The target is NGG1p interacting factor NIF3, from Candidatus Gottesmanbacteria.

Target sequence: MYKFFVFCPRDEKIVEQIIHTASQAGAGTVGKYTHCAFITEGHGTWYPLPGAEPTIGKVRELSKEEEVRIEMECPKEKMQKVFEAVRKVHPYDKISIDAFSIERFE

Starting antibody Fv, numbered sequentially along each chain: VH: EVQLVQSGAEVKKPGESLRISCKGSGYTFTSFWMEWVRQMPGKGLEWMGDIMTKNSYTNYSPSFQGHVTISADKSISTAYLQWSSLKASDTAMYYCARGNNARGNAFDYWGQGTLVTVSS VL: DIVMTQTPLSLPVTPGEPASISCKSSQSLFSFIENDNYLTWYLQKPGQSPQLLIYWASDRFSGVPDRFSGSGSGTDFTLKISRVEAEDVGVYYCQNTRGIIYTFGQGTKLEIK

Co-folded model of the target and the binder:
Amino acid sequence: MYKFFVFCPRDEKIVEQIIHTASQAGAGTVGKYTHCAFITEGHGTWYPLPGAEPTIGKVRELSKEEEVRIEMECPKEKMQKVFEAVRKVHPYDKISIDAFSIERFE
Amino acid sequence: EVQLVQSGAEVKKPGESLRISCKGSGYTFTSFWMEWVRQMPGKGLEWMGDIMTKNSYTNYSPSFQGHVTISADKSISTAYLQWSSLKASDTAMYYCARGNNARGNAFDYWGQGTLVTVSS
Amino acid sequence: DIVMTQTPLSLPVTPGEPASISCKSSQSLFSFIENDNYLTWYLQKPGQSPQLLIYWASDRFSGVPDRFSGSGSGTDFTLKISRVEAEDVGVYYCQNTRGIIYTFGQGTKLEIK
Repeated sequence: MYKFFVFCPRDEKIVEQIIHTASQAGAGTVGKYTHCAFITEGHGTWYPLPGAEPTIGKVRELSKEEEVRIEMECPKEKMQKVFEAVRKVHPYDKISIDAFSIERFE
Repeated sequence: EVQLVQSGAEVKKPGESLRISCKGSGYTFTSFWMEWVRQMPGKGLEWMGDIMTKNSYTNYSPSFQGHVTISADKSISTAYLQWSSLKASDTAMYYCARGNNARGNAFDYWGQGTLVTVSS
Repeated sequence: DIVMTQTPLSLPVTPGEPASISCKSSQSLFSFIENDNYLTWYLQKPGQSPQLLIYWASDRFSGVPDRFSGSGSGTDFTLKISRVEAEDVGVYYCQNTRGIIYTFGQGTKLEIK
């Protein structure tokens, strides 16, 4: 199993689309439950260097770069498909997703 | 000034194809969703679906899934609503509207509407 | 889909009197992510496109007179007009804009009697 995080604007429509497409690609299934995710609010920072073209999808008028971190899990063999699905709906031009191997205790 | 200008009225027969357009100006087209709304004669508003203009990702109301196609050409700031085979029940006014996530996904600006008449 | 139910469907009013329109949703429109309600109000005047009145349940859009106010939370919302004017005639719609699938109420036709 992988545990992974997706960062996106603080916008419920975007969050719901990401969870939905990730779930259809194989993430977020726990028993008979689908669309399983945990959501954390926060903010991101960055400094664009010369030549950068920051693609900040400010879907809302916020004074700071407020973001949501979406936490989901998926089978390791599904992770590439999940990434491609999330990339298609994500408002940022380029994203990466880091995934962690996890040990499950029951 | 934000403006949405729609293509002109259409008179069609059942089975014909049609594409109507909505051109946005006075704002950054790729920063907003474009929404499509149907209003049948004498009836209320029905949400048909929308498109994220930056990447062309679409959502459809279940009532319209498979019946219409929503698309956009961001190079000319234009969204489209398309039927491959019109039915008489498609006779309606069709509006485009700009979806604004900062305003609760409200449709803050609307096109003038395109009247589509489908009759045998 | 979230069903939006407006009452009344027809609202005859005397100019200068207040008016109130109820909108109820089949599910909560409150978002913990946004910390607000995805409820929007529109007015469609006769022969015109709809126009935005209220977003986030209570925020007036630019140029909307302050006699219009929105309130409510969760599943129960109200649009109030403190003193109806002749230019306020038309059909009022509430809309669920939460999540991916949007839905309109049936509309409330406001008329001068």

All the structures and binding effects described here are predicted by computer, not measured in a lab.

The first step puts tyrosine in place of L:Glu34 and asparagine in place of L:Ile100 (L: and H: mark the binder's light and heavy chains; target residues have no prefix). This binder is predicted to stick far worse than the starting design. L:Glu34 hydrogen-bonds to the backbone of Glu12, despite the like charge of nearby Asp11, while L:Ile100 rests against Glu16 and Gln17. The variant has no reliable placement on the target, so its contacts are unknown, and the start remains the working design.

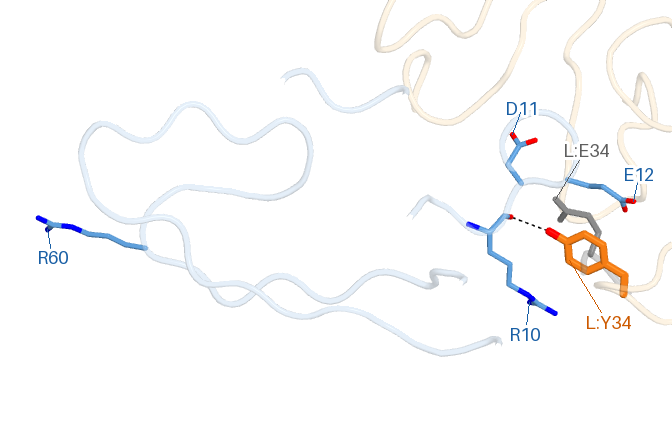
Tyrosine in place of L:Glu34 near Asp11 and Glu12, with the old side chain gray, the new one orange and target residues blue. The close-ups each come from a single predicted structure, whose polar contacts are dashed; a bond that most other predictions lack is treated as absent in the text.

With tyrosine in place of H:Asn101, in CDR-H3, the binder should bind less avidly than the working design. Asparagine both touches Asp11 and hydrogen-bonds to it, whereas tyrosine only touches it. H:Asn105 picks up a bond to Asp11, but H:Glu35 loses its salt bridge to Lys13. A small polar group may suit this spot better than a ring.

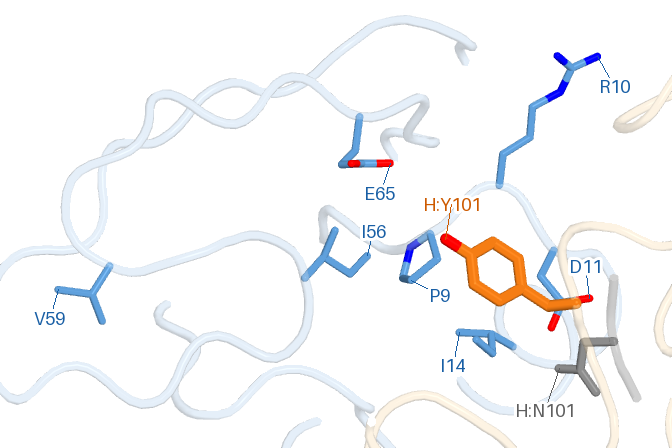
Tyrosine in place of H:Asn101, near Arg10, Asp11 and Ile14.

Next come phenylalanine in place of H:Asn101 and glutamate in place of L:Gly99. Computed affinity turns out far lower, with no dependable bound structure. Phenylalanine cannot supply asparagine's hydrogen bond to Asp11, and glutamate adds bulk and negative charge where glycine just grazes Glu12, Lys13 and Glu16. Either could be responsible.

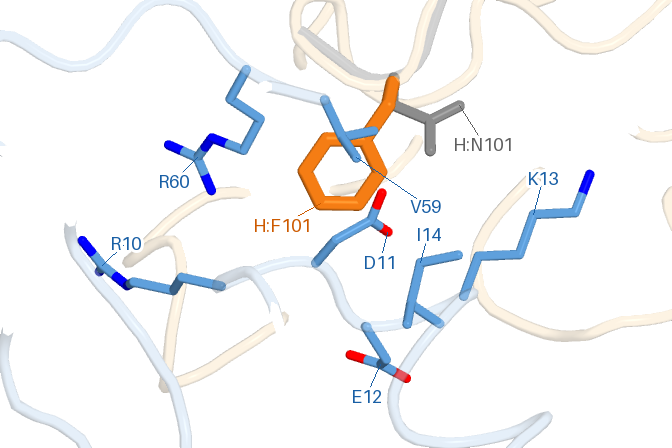
Phenylalanine in place of H:Asn101, overlaid on the working design's pose near Asp11 and Ile14.

The binder bearing aspartate in place of L:Asn35 is expected to stick about as well as the working design. Both side chains only brush Arg10, apparently too lightly for the new negative charge to help, and L:Ile33 loses contact with Ile39. The substitution is not kept.

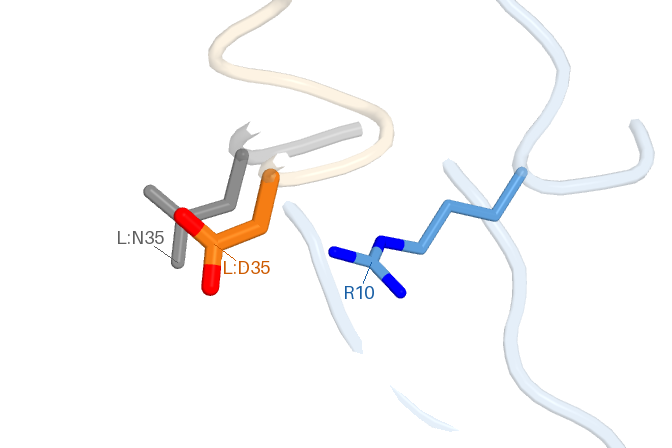
Aspartate in place of L:Asn35, beside Arg10.

Valine in place of L:Ser31, in CDR-L1, should make binding far less avid. Serine's hydroxyl hydrogen-bonds to Glu12, which valine's branched hydrocarbon cannot do. The lost bond is a plausible cause, though the variant's position on the target is too uncertain to confirm it.

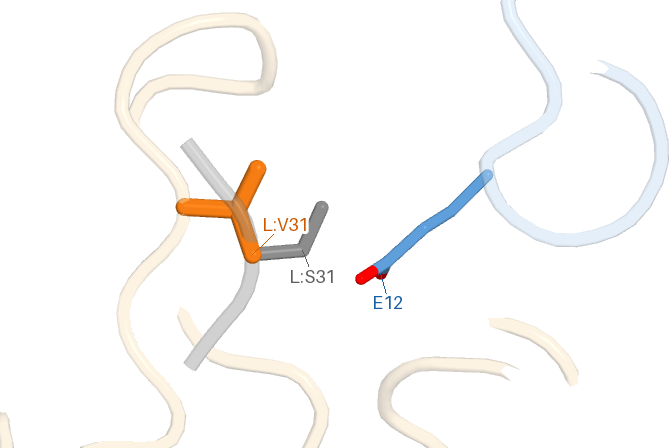
Valine in place of L:Ser31, beside Glu12.

With leucine in place of L:Tyr38, predicted affinity turns out higher. Tyrosine lies against Glu12 and hydrogen-bonds to its backbone, while leucine keeps only the packing. L:Glu34 now also presses on Glu12, and H:Trp33 loses touch with Gln17. The smaller side chain may let CDR-L1 settle more comfortably around Glu12. Leucine joins the working design.

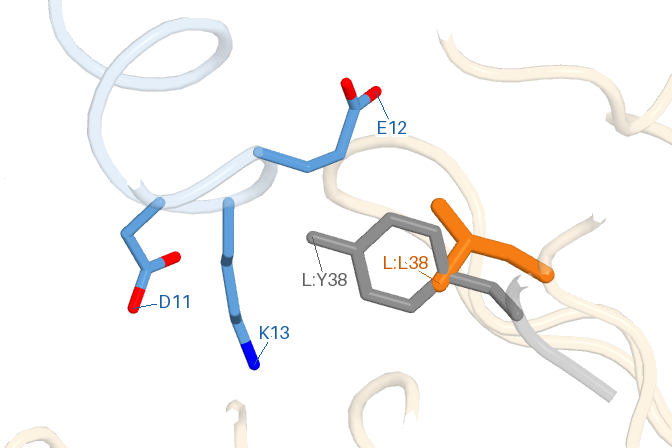
Leucine in place of L:Tyr38, near Asp11, Glu12 and Lys13.

The next step combines glutamate in place of L:Phe32, lysine in place of L:Gly99 and alanine in place of L:Ile100. This binder is predicted to stick far worse, and no convincing complex emerges. The original phenylalanine only skims Glu41, and the glycine's contacts are similarly faint, but isoleucine covers Glu16, Gln17 and His20. Alanine would probably give up much of that surface, although the substitutions cannot be judged separately.

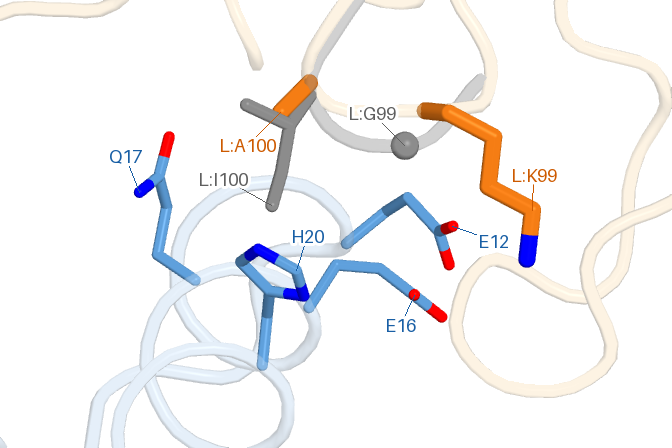
Alanine in place of L:Ile100 and lysine in place of L:Gly99, overlaid on the working design's pose near Glu12, Glu16, Gln17 and His20.

With glutamate in place of H:Trp33 and phenylalanine in place of L:Ile33, the binder should bind far less avidly. Tryptophan leans on Lys13, while isoleucine fits against Arg10, Asp11, Glu12 and Val15 and bonds to Arg10 through its backbone. The variant cannot be placed with confidence. Losing the ring beside Lys13 or crowding isoleucine's niche could each do harm.

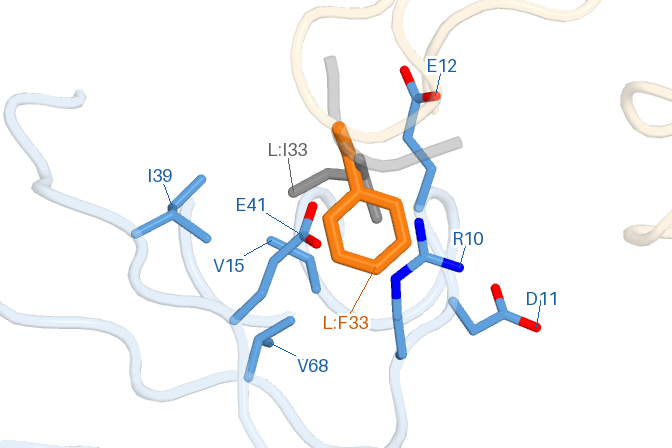
Phenylalanine in place of L:Ile33, near Arg10, Glu12, Val15 and Ile39.

Following aspartate in place of L:Ser31 and arginine in place of L:Tyr102, modelled affinity turns out lower. Serine hydrogen-bonds to Glu12, and tyrosine to Lys13. Their replacements touch the same partners but trade those bonds for like charges: aspartate near Glu12 and Glu16, arginine near Lys13. L:Arg98 also loses its salt bridge to Glu12. New bonds to Glu12 from H:Asn105 and the L:Gly99 backbone apparently fail to compensate.

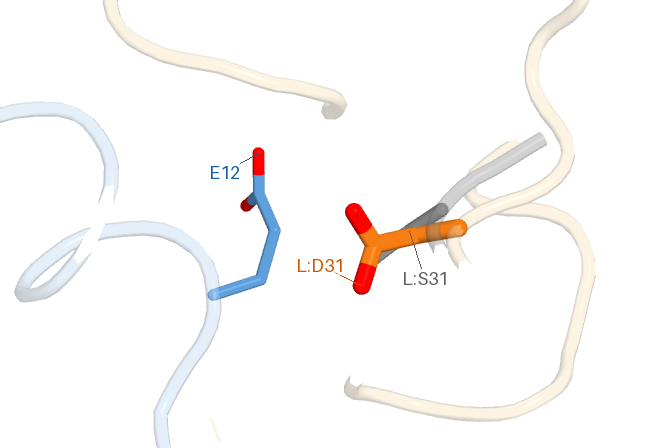
Aspartate in place of L:Ser31, beside Glu12.

Tyrosine in place of L:Glu34 now comes alone, and the binder is expected to stick far worse than the working design. Glutamate lies against Glu12 and bonds to its backbone, while the variant has no trustworthy bound arrangement to compare. Removing the like charge beside Asp11 is evidently not enough.

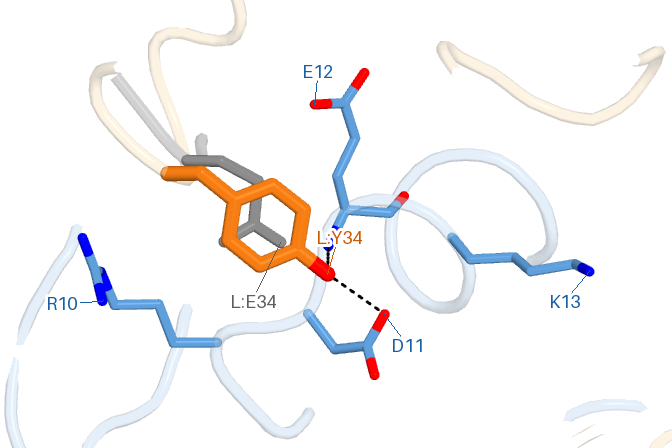
Tyrosine in place of L:Glu34, near Arg10, Asp11, Glu12 and Lys13.

With tyrosine in place of both L:Phe30 and L:Glu34, the binder should bind less avidly than the working design. L:Tyr34 keeps the bond to Glu12's backbone, adds one to Asp11 and rests on both residues, and H:Trp33 regains Gln17. These contacts do not explain the drop. It is milder than with L:Tyr34 alone, so L:Tyr30 may help indirectly, since neither ring at that position steadily touches the target.

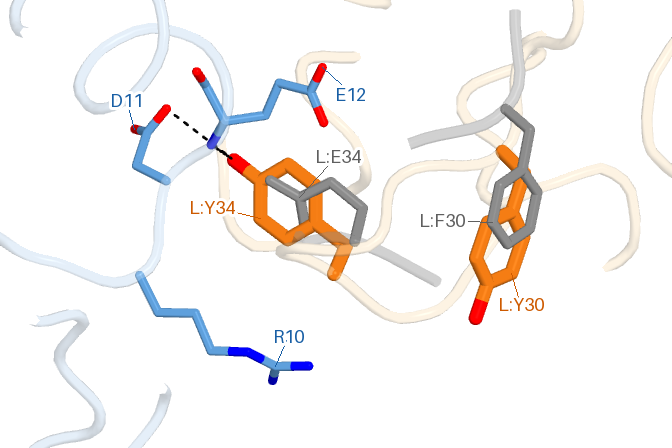
Tyrosines in place of L:Phe30 and L:Glu34, with Arg10, Asp11 and Glu12.

After phenylalanine in place of H:Trp33 and histidine in place of H:Asn105, computed affinity turns out higher. Phenylalanine keeps tryptophan's contact with Lys13 and adds Ile14, while histidine settles against Lys13, which asparagine hardly reaches. H:Met52 also meets Ile14, and the backbones of L:Gly99 and L:Ile100 bond to Glu12 and Lys13 respectively. A closer fit seems to outweigh the loss of H:Glu35's salt bridge to Lys13. Both substitutions are carried forward, their separate contributions unknown.

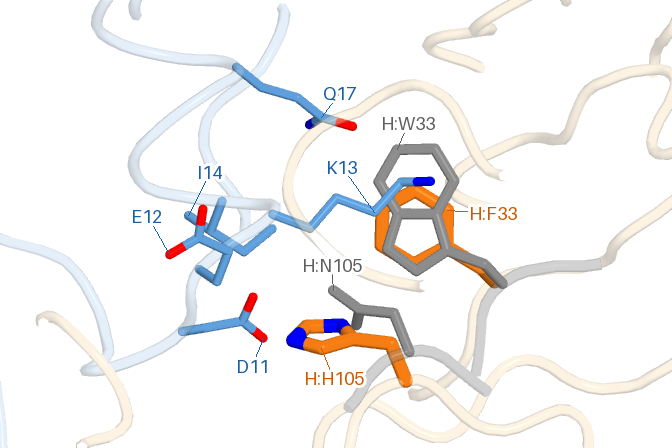
Phenylalanine in place of H:Trp33 and histidine in place of H:Asn105, near Lys13, Ile14 and Gln17.

The binder bearing glutamine in place of H:Lys54, in CDR-H2, is predicted to stick about as well as the working design. Lysine's salt bridge to Asp93 gives way to a glancing contact, suggesting that the bridge is worth little, as is common where water competes for the charges. Lysine stays.

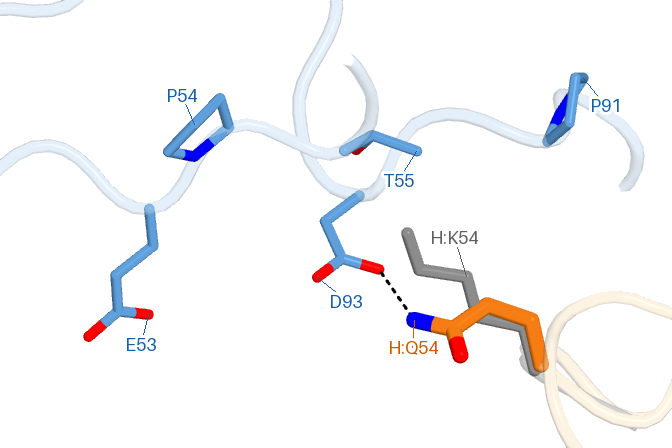
Glutamine in place of H:Lys54, near Thr55, Pro91 and Asp93.

With asparagine in place of H:Gly99 and tyrosine in place of both L:Phe30 and L:Glu34, the binder should bind more avidly. Asparagine grazes Lys13 where glycine makes no steady contact, and L:Tyr30 again has no lasting partner. L:Tyr34 removes the like charge near Asp11, lies against Asp11 and Glu12, and preserves the bond to Glu12's backbone. H:Phe33 gains Gln17, though other packing around Asp11 and Glu12 loosens.

The same tyrosines fare worse on the earlier working design, so the difference may lie in H:Asn99, the recently adopted H:Phe33 and H:His105, or their combination. All three new substitutions are kept.

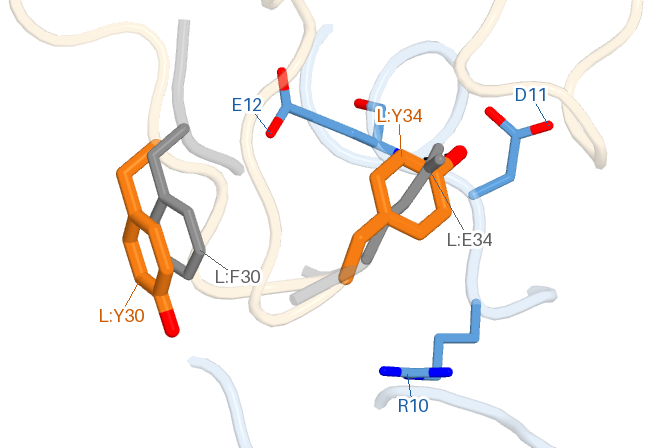
Tyrosines in place of L:Phe30 and L:Glu34, with Arg10, Asp11 and Glu12.

Following leucine in place of H:Phe33 and proline in place of L:Ile33, predicted affinity turns out far lower. Leucine holds Lys13 but lets go of Ile14 and Gln17. Proline retains the backbone bond to Arg10 without isoleucine's packing against Arg10, Glu12 and Ile39. H:Met52 also parts from Ile14 and Pro91, and H:Tyr57 from Thr21. This widespread thinning of the interface probably explains the pair's cost.

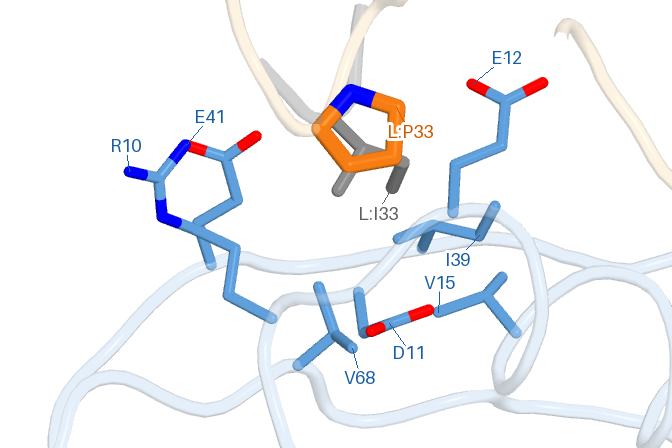
Proline in place of L:Ile33, near Arg10, Glu12 and Ile39.

The binder bearing arginine in place of H:Asn59 is expected to stick worse than the working design. Either side chain hydrogen-bonds to Gln17, and H:Tyr57 now does too. However, H:Phe33 loses Ile14 and Gln17, and H:Met52 loses Ile14, so the longer arginine may be disturbing the packing nearby.

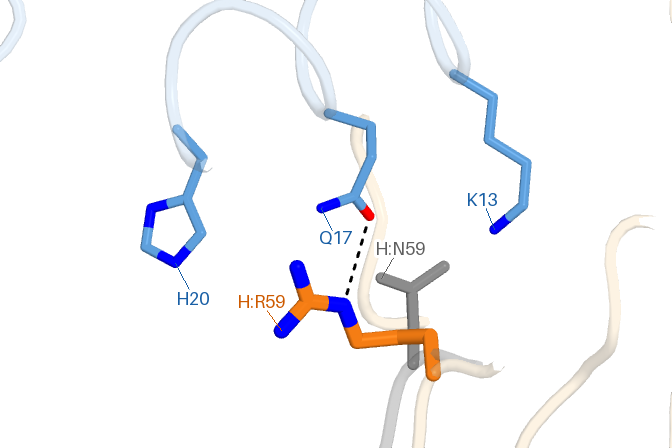
Arginine in place of H:Asn59, near Lys13, Gln17 and His20.

With arginine in place of L:Leu38, the binder should bind less avidly. Leucine by now only brushes Glu12, whereas arginine presses against it and forms a salt bridge. Some neighbours gain packing, but the hydrogen bonds from L:Ser31 to Glu12 and from H:Asn101 to Asp11 disappear, as does H:Phe33's contact with Ile14. Accommodating the bridge seems to cost more than it returns.

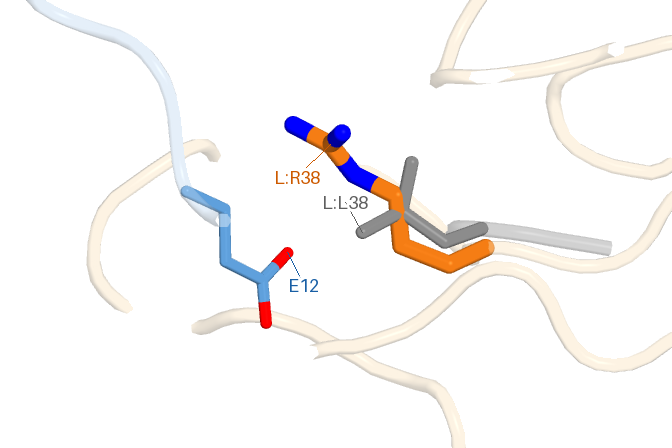
Arginine in place of L:Leu38, beside Glu12.

The best design overall carries H:Phe33, H:Asn99, H:His105, L:Tyr30, L:Tyr34 and L:Leu38. It is predicted to bind far better than the start, with moderate confidence in its modelled interface.

Final sequence: VH: EVQLVQSGAEVKKPGESLRISCKGSGYTFTSFFMEWVRQMPGKGLEWMGDIMTKNSYTNYSPSFQGHVTISADKSISTAYLQWSSLKASDTAMYYCARNNNARGHAFDYWGQGTLVTVSS VL: DIVMTQTPLSLPVTPGEPASISCKSSQSLYSFIYNDNLLTWYLQKPGQSPQLLIYWASDRFSGVPDRFSGSGSGTDFTLKISRVEAEDVGVYYCQNTRGIIYTFGQGTKLEIK

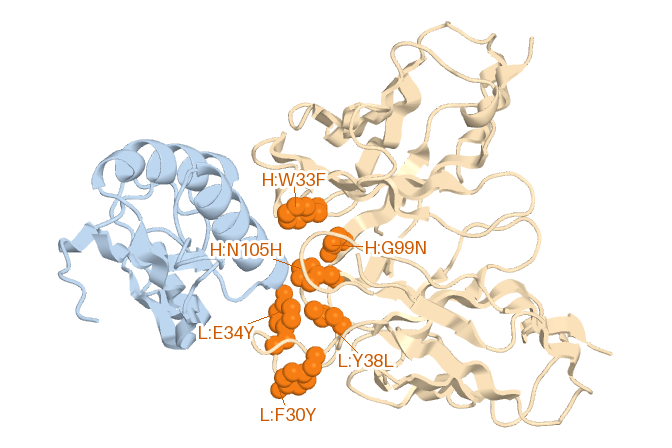
The whole final complex, with the target pale blue, the binder pale orange and side chains that differ from the start as orange spheres.

The predictions favor a binder that closely surrounds the target's stretch from Arg10 to Gln17. The acidic Asp11 and Glu12 suit hydrogen-bond donors: H:Asn101 and H:His105 for the former, the small hydroxyl of L:Ser31 for the latter. Lys13 takes a salt bridge from H:Asp50 and aromatic packing from H:Phe33 and L:Tyr102. Around this centre, substantial hydrophobic side chains fill out the fit, with L:Ile33 against Arg10 and Ile39, L:Ile100 along Glu16, Gln17 and His20, H:Met52 on Ile14 and Pro91, and H:Tyr57 on Gln17, Thr21 and Val89. L:Leu38 is preferred to tyrosine or arginine, while L:Tyr34 is favored only in company with other substitutions.

The same predictions argue against rings in place of H:Asn101, replacing L:Ser31's hydroxyl, combining like charges beside Glu12 and Lys13, and paring down the hydrophobic contacts. Nor do they reward a long arginine whose polar bond comes at the expense of its neighbours' fit.